Client: The target is a bacterial RNA polymerase sigma factor.

Target sequence: MDDERRLFSELVENYQKKVFQVAFGMLGNKDEALDITQDVFVKAFRSYKKFRFNASPETWLIRITINRVRDYLRKEKLRRLLFLRPGNTSDNQINKMADNNESPQEILKEKQLQAHVRAFQDGLKGREREVFSLRFGNDYTIKEISELTGISQSSVKTYLYRALDKAQNYLADWKTQ

Starting binder sequence: MTLLKAEEIALKAAKEYKKEIKEKGKPPTYKDFQKVVKKEIEKEGVKDPEDIYFVRYFAAFAFIQYFL

Consultant: All structures and binding outcomes here come from computation, not experiment.

Client: What happens with isoleucine in place of Leu3, in the binder's first helix?

Consultant: Leu3 rests against the target's Glu110, Leu113 and Gln114, and its backbone hydrogen-bonds to Glu110. The mutant underperforms the parent, our best design so far, in silico. Isoleucine keeps those contacts, though the binder's Thr2 leaves Glu110. Branching close to the backbone may suit this helix less well.

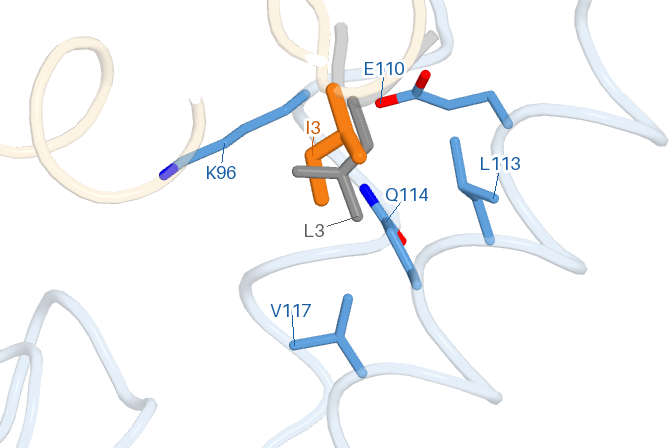
Isoleucine (orange) replaces binder Leu3 (gray), with target residues including Glu110, Leu113 and Gln114 in blue. Here and below, any dashes link polar atoms that lie close in one sampled model; the discussion ignores those that don't recur across predictions.

Client: And phenylalanine in place of the binder's Met1?

Consultant: This terminal residue only grazes the target's Lys96. Predicted affinity is essentially unchanged, so the parent stays. The ring makes the same marginal contact, probably too far out to matter.

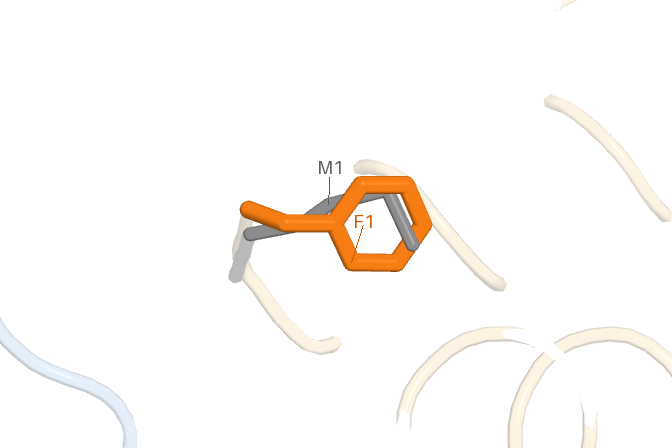
Phenylalanine replaces binder Met1, with no target residue near enough to draw.

Client: What about isoleucine in place of Phe58, in the binder's third helix?

Consultant: Phe58 lies against the target's Leu113 and Val117. The mutant scores below the parent, and its placement on the target is uncertain. Isoleucine is also hydrophobic, but may be too short to cover that patch.

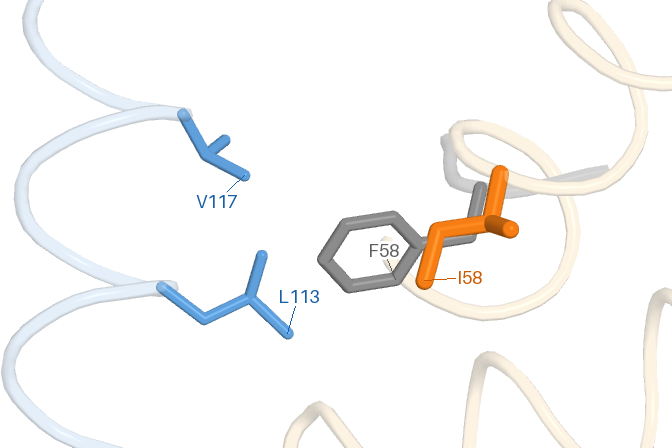
Isoleucine replaces binder Phe58 near the target's Leu113 and Val117.

Client: Phenylalanine in place of the binder's Glu50?

Consultant: Early in the third helix, Glu50 forms a salt bridge with the target's Lys30 and touches Phe20, Phe24 and Lys96. Predicted affinity falls sharply, and no reliable binding arrangement emerges. A ring cannot pair with lysine's charge as a carboxylate does, which likely contributes.

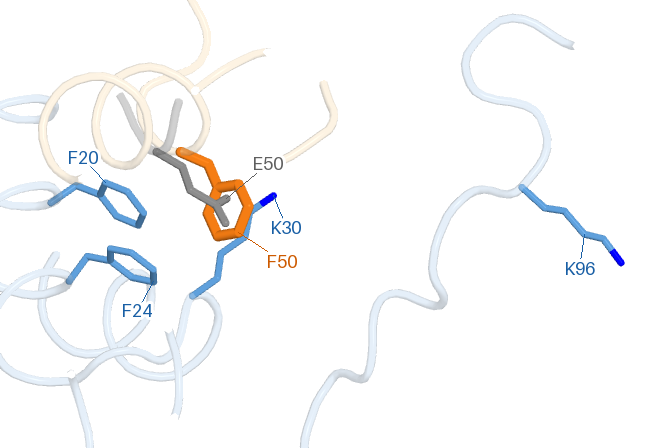
Phenylalanine replaces binder Glu50 near the target's Phe20, Phe24, Lys30 and Lys96.

Client: How does tryptophan do in place of the binder's Phe61?

Consultant: Further along that helix, Phe61 sits among the target's Phe120, Phe132, Ala167 and Leu171. This mutant underperforms in silico. Tryptophan reaches the target's His116 and Tyr170 but loses Phe132, suggesting that the larger ring sits differently in a pocket better matched to phenylalanine.

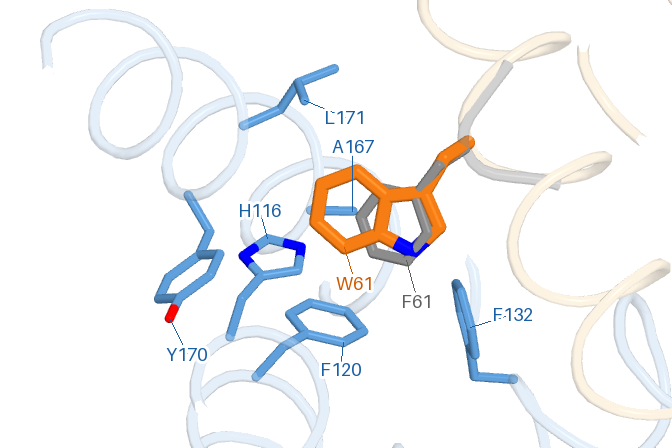
Tryptophan replaces binder Phe61 among the target's His116, Phe120, Phe132, Ala167, Tyr170 and Leu171.

Client: What of methionine in place of the binder's Arg56?

Consultant: Arg56, also in the third helix, touches the target's Gly137. The mutant outperforms the parent in silico and takes over that role. Methionine keeps Gly137 and adds the target's Asp139, which also gains a hydrogen bond from the binder's Gln34 and a salt bridge from its Lys38. The binder's Tyr30 loses a hydrogen bond to the backbone of target Phe136. Removing arginine's charge may let Lys38 approach the aspartate.

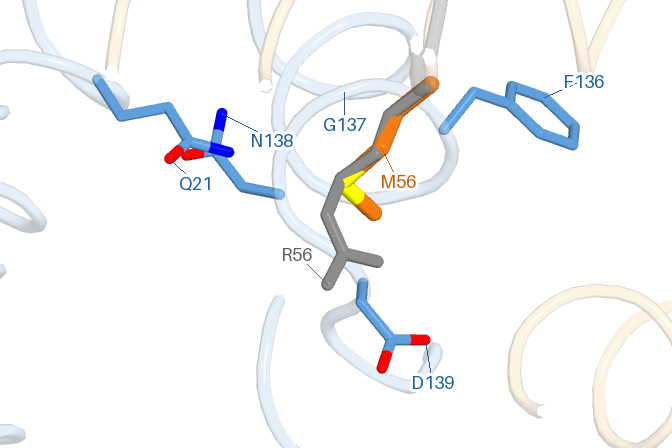
Methionine replaces binder Arg56 beside the target's Gly137, Asn138 and Asp139.

Client: With Met56 carried forward, what about aspartate in place of the binder's Phe61?

Consultant: In this parent, the ring contacts the target's Phe120, Ala167 and Leu171. The mutant scores far below it and cannot be placed with confidence. Burying a charge among nonpolar side chains is probably costly, as is removing the ring.

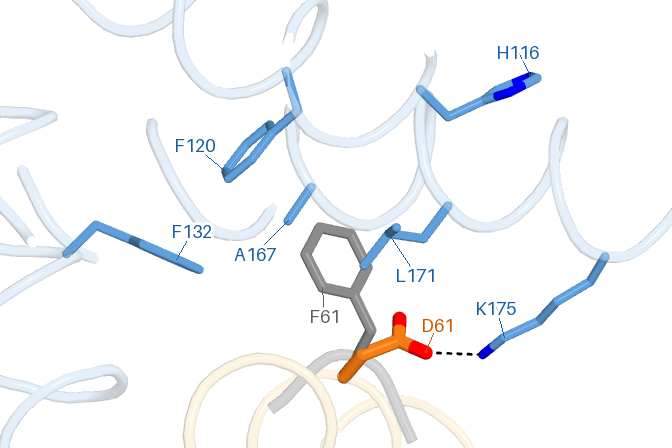
Aspartate replaces binder Phe61 near the target's Phe120, Ala167 and Leu171.

Client: And threonine in place of the binder's Tyr53?

Consultant: From the third helix, Tyr53 spans the target's Gln21, Phe24, Gly25, Ser133 and Gly137. Predicted affinity falls. Threonine retains only Phe24, and the binder's Met56 loses the target's Asp139. Glycines leave room for a broad ring to lie close, and threonine seems too small to fill it.

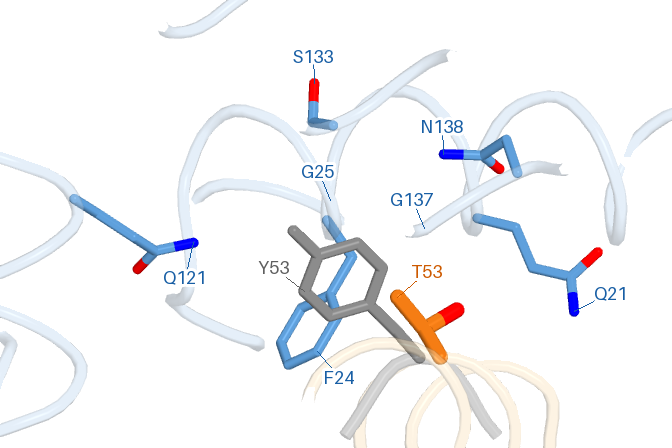
Threonine replaces binder Tyr53 near the target's Gln21, Phe24, Gly25, Ser133 and Gly137.

Client: Isoleucine in place of the binder's Phe61?

Consultant: That again replaces the ring against the target's Phe120, Ala167 and Leu171. The mutant underperforms badly in silico. Isoleucine reaches only Leu171, which the binder's Ile64 no longer touches. Alongside tryptophan and aspartate, this suggests that the pocket needs a particular size and shape as well as hydrophobicity.

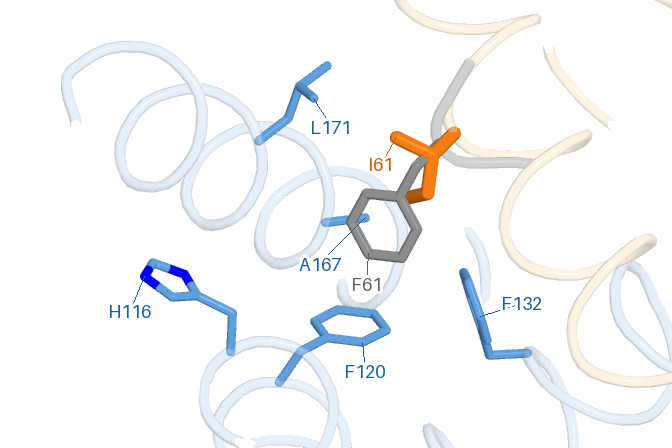
Isoleucine replaces binder Phe61 near the target's Phe120, Phe132, Ala167 and Leu171.

Client: What does glutamate do in place of the binder's Lys47?

Consultant: Lys47, in the loop before the third helix, just brushes the target's Lys17. The mutant scores about level with the parent and is not kept. Opposite charges could attract, but glutamate also barely reaches Lys17, and water probably screens them.

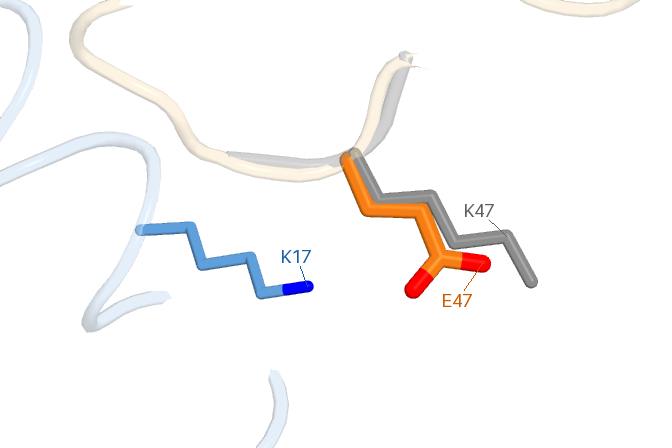
Glutamate replaces binder Lys47 near the target's Lys17.

Client: How about methionine in place of the binder's Pro49?

Consultant: Pro49 begins the third helix, against the target's Lys17 and Phe20. Predicted affinity drops steeply. Methionine keeps both neighbors, but the binder's Gln34 loses its hydrogen bond to the target's Asp139, among other shifts. Proline's rigid ring may help position the helix.

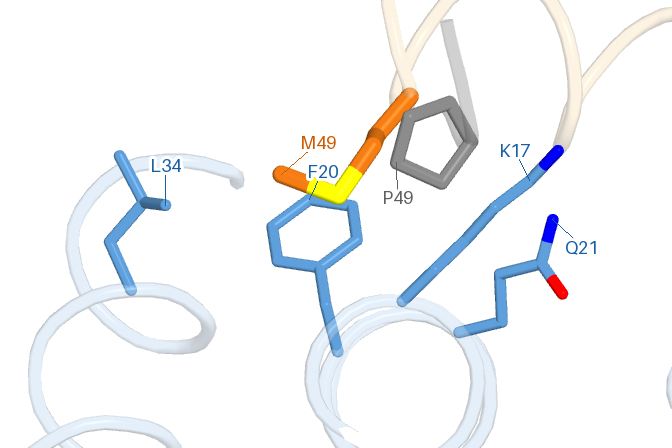
Methionine replaces binder Pro49 beside the target's Lys17, Phe20 and Gln21.

Client: Aspartate in place of the binder's Tyr53?

Consultant: The tyrosine bridges from the target's Gln21, Phe24 and Gly25 to Ser133 and Gly137. This mutant scores far below the parent, with no dependable model of how it binds. Like threonine, aspartate is presumably too short, and it adds a charge where the ring lay.

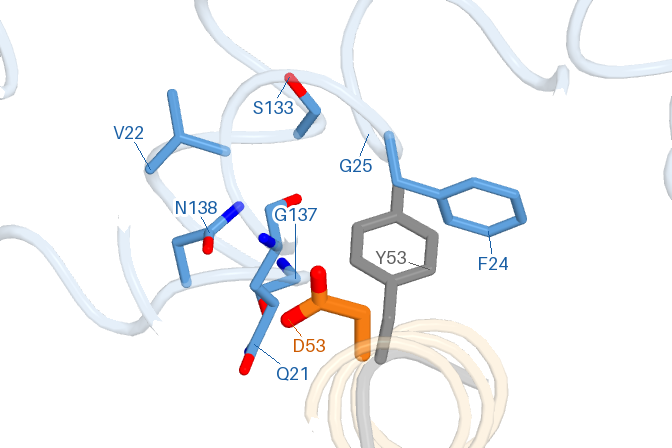
Aspartate replaces binder Tyr53, overlaid on the parent's pose near the target's Gln21, Phe24, Gly25 and Gly137.

Client: And aspartate in place of the binder's Pro49?

Consultant: The proline meets the target's Lys17 and Phe20. In silico, the mutant underperforms by a wide margin. Aspartate touches only Phe20 and forms no salt bridge with Lys17. As with methionine, the Gln34 hydrogen bond to target Asp139 disappears, so losing proline may matter more than what replaces it.

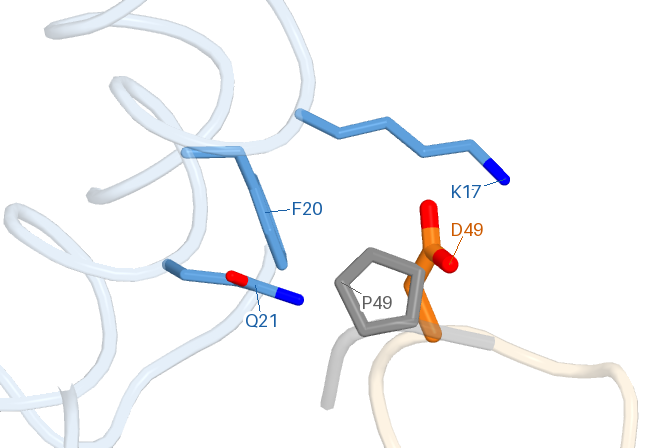
Aspartate replaces binder Pro49 near the target's Lys17, Phe20 and Gln21.

Client: What about methionine in place of Gln34, in the binder's second helix?

Consultant: Gln34 leans on the target's Asp139 and hydrogen-bonds to it. Predicted affinity rises sharply, making this mutant the parent. Methionine keeps the contact without the hydrogen bond, so the contacts alone do not explain the gain. It may stabilize the helix or cost less to bury, while the binder's Lys38 still pairs with Asp139.

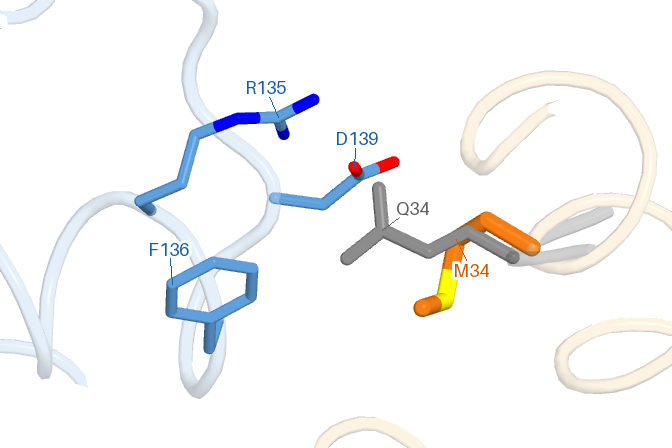
Methionine replaces binder Gln34 near the target's Arg135, Phe136 and Asp139.

Client: With Met34 and Met56 both present, how does glutamate do in place of the binder's Leu3?

Consultant: Leu3 now touches the target's Leu113, Gln114 and Val117, with a backbone hydrogen bond to Glu110. The mutant scores well below the parent. Glutamate only skims Gln114, and the backbone bonds from binder positions 3 and 4 to Glu110 vanish. It likely suits neither the nonpolar patch nor the nearby negative charge.

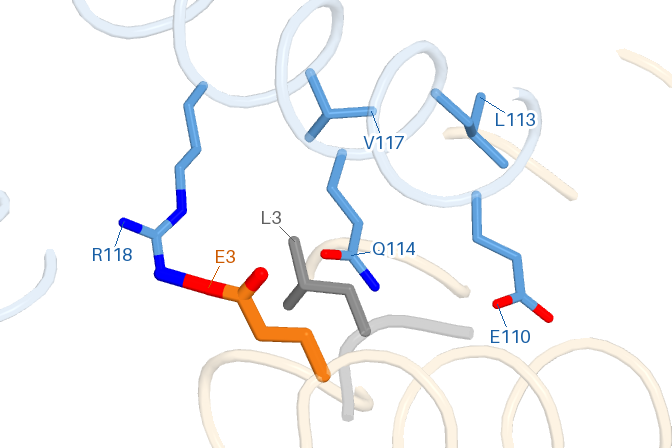
Glutamate replaces binder Leu3 near the target's Glu110, Leu113, Gln114 and Val117.

Client: Tyrosine in place of the binder's Leu4?

Consultant: Leu4 lies against the target's Lys109, Glu110 and Leu113, and its backbone also bonds to Glu110. Predicted affinity holds about steady, and the parent remains. Tyrosine packs only against Lys109 but preserves the hydrogen bond, so the backbone may count for more here than the side chain.

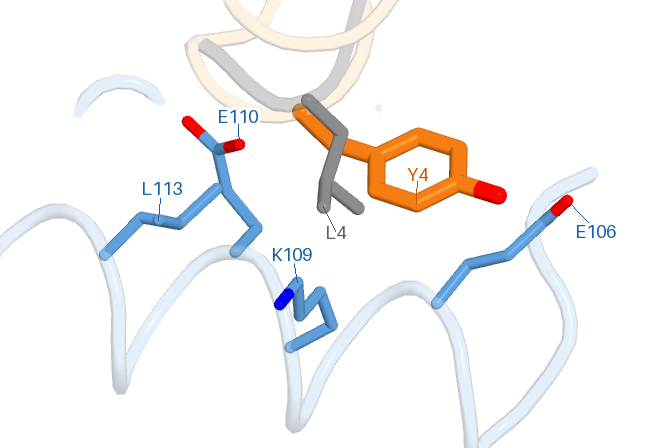
Tyrosine replaces binder Leu4 near the target's Lys109, Glu110 and Leu113.

Client: What happens with leucine in place of the binder's Glu50?

Consultant: Here Glu50 touches the target's Phe24 and pairs with Lys30. The mutant heavily underperforms in silico. Leucine contacts the target's Phe20, Phe24, Lys30 and Glu110, but the salt bridge is gone, as is binder Leu3's hydrogen bond to Glu110. Together with the phenylalanine swap, this suggests that nonpolar packing cannot replace the charge pair.

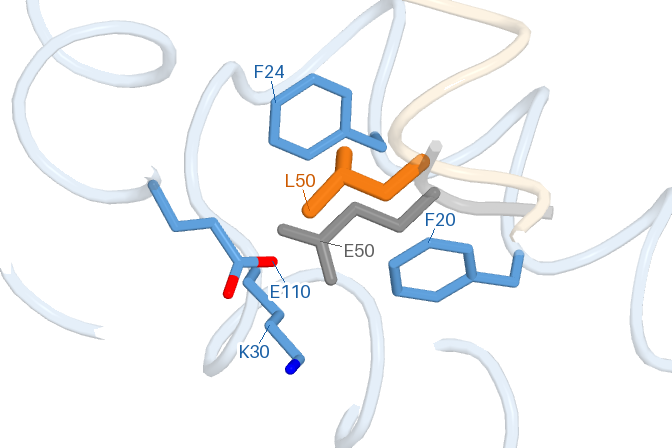
Leucine replaces binder Glu50 among the target's Phe20, Phe24, Lys30 and Glu110.

Client: And alanine in place of the binder's Pro49?

Consultant: In this parent, Pro49 contacts the target's Lys17, Phe20 and Gln21. Predicted affinity falls a long way. Alanine keeps Lys17 and Phe20 and loses Gln21, a modest change for such a drop. With long, charged and small replacements all faring poorly, proline's constraint on the backbone is a plausible explanation.

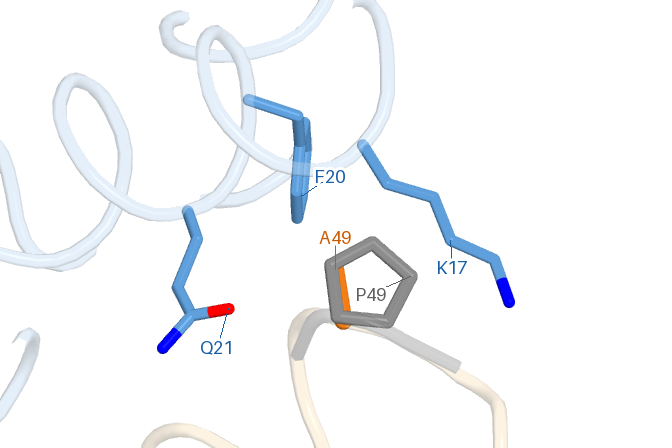
Alanine replaces binder Pro49 beside the target's Lys17, Phe20 and Gln21.

Client: Which design comes out best overall?

Consultant: The one with methionine in place of both Arg56 and Gln34. It scores far above the starting binder, with a confidently predicted interface.

Final binder sequence: MTLLKAEEIALKAAKEYKKEIKEKGKPPTYKDFMKVVKKEIEKEGVKDPEDIYFVMYFAAFAFIQYFL

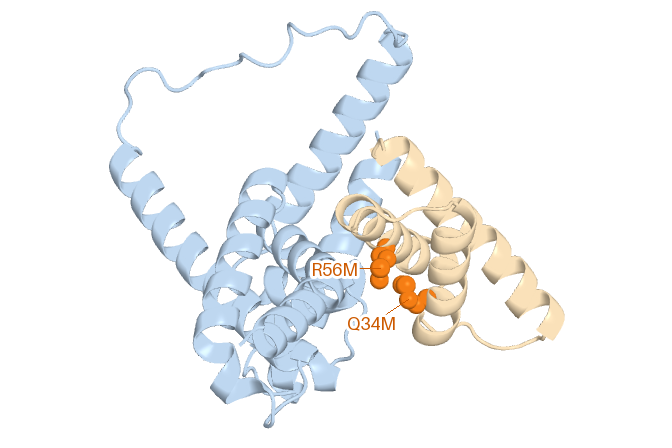
The final complex shows the target in pale blue and the binder in pale orange, with the changed side chains, Met34 and Met56, as orange spheres.

Client: What does this target want from a binder?

Consultant: The predictions favor a third helix rich in aromatic side chains: Tyr53 across the target's Phe24, Gly25 and Gly137, Phe58 on Leu113 and Val117, and Phe61 in the pocket lined by Phe120, Ala167 and Leu171. The binder's Phe54, Tyr57 and Ile64 extend that surface, though no swap tests them. At the start of this helix, the predictions favor Pro49, followed by Glu50 to pair with the target's Lys30.

On either flank, they favor the binder's Leu3 against the target's Leu113 and Val117, backbone hydrogen bonds to target Glu110, and methionines at binder positions 34 and 56 around target Asp139, with binder Lys38 supplying the opposite charge. Binder positions 1, 4 and 47 tolerate the swaps tried.

The predictions argue against shrinking the rings at binder positions 53, 58 and 61, enlarging Phe61, putting acids at 3, 53 or 61, replacing Pro49, or trading Glu50's salt bridge for hydrophobic contact.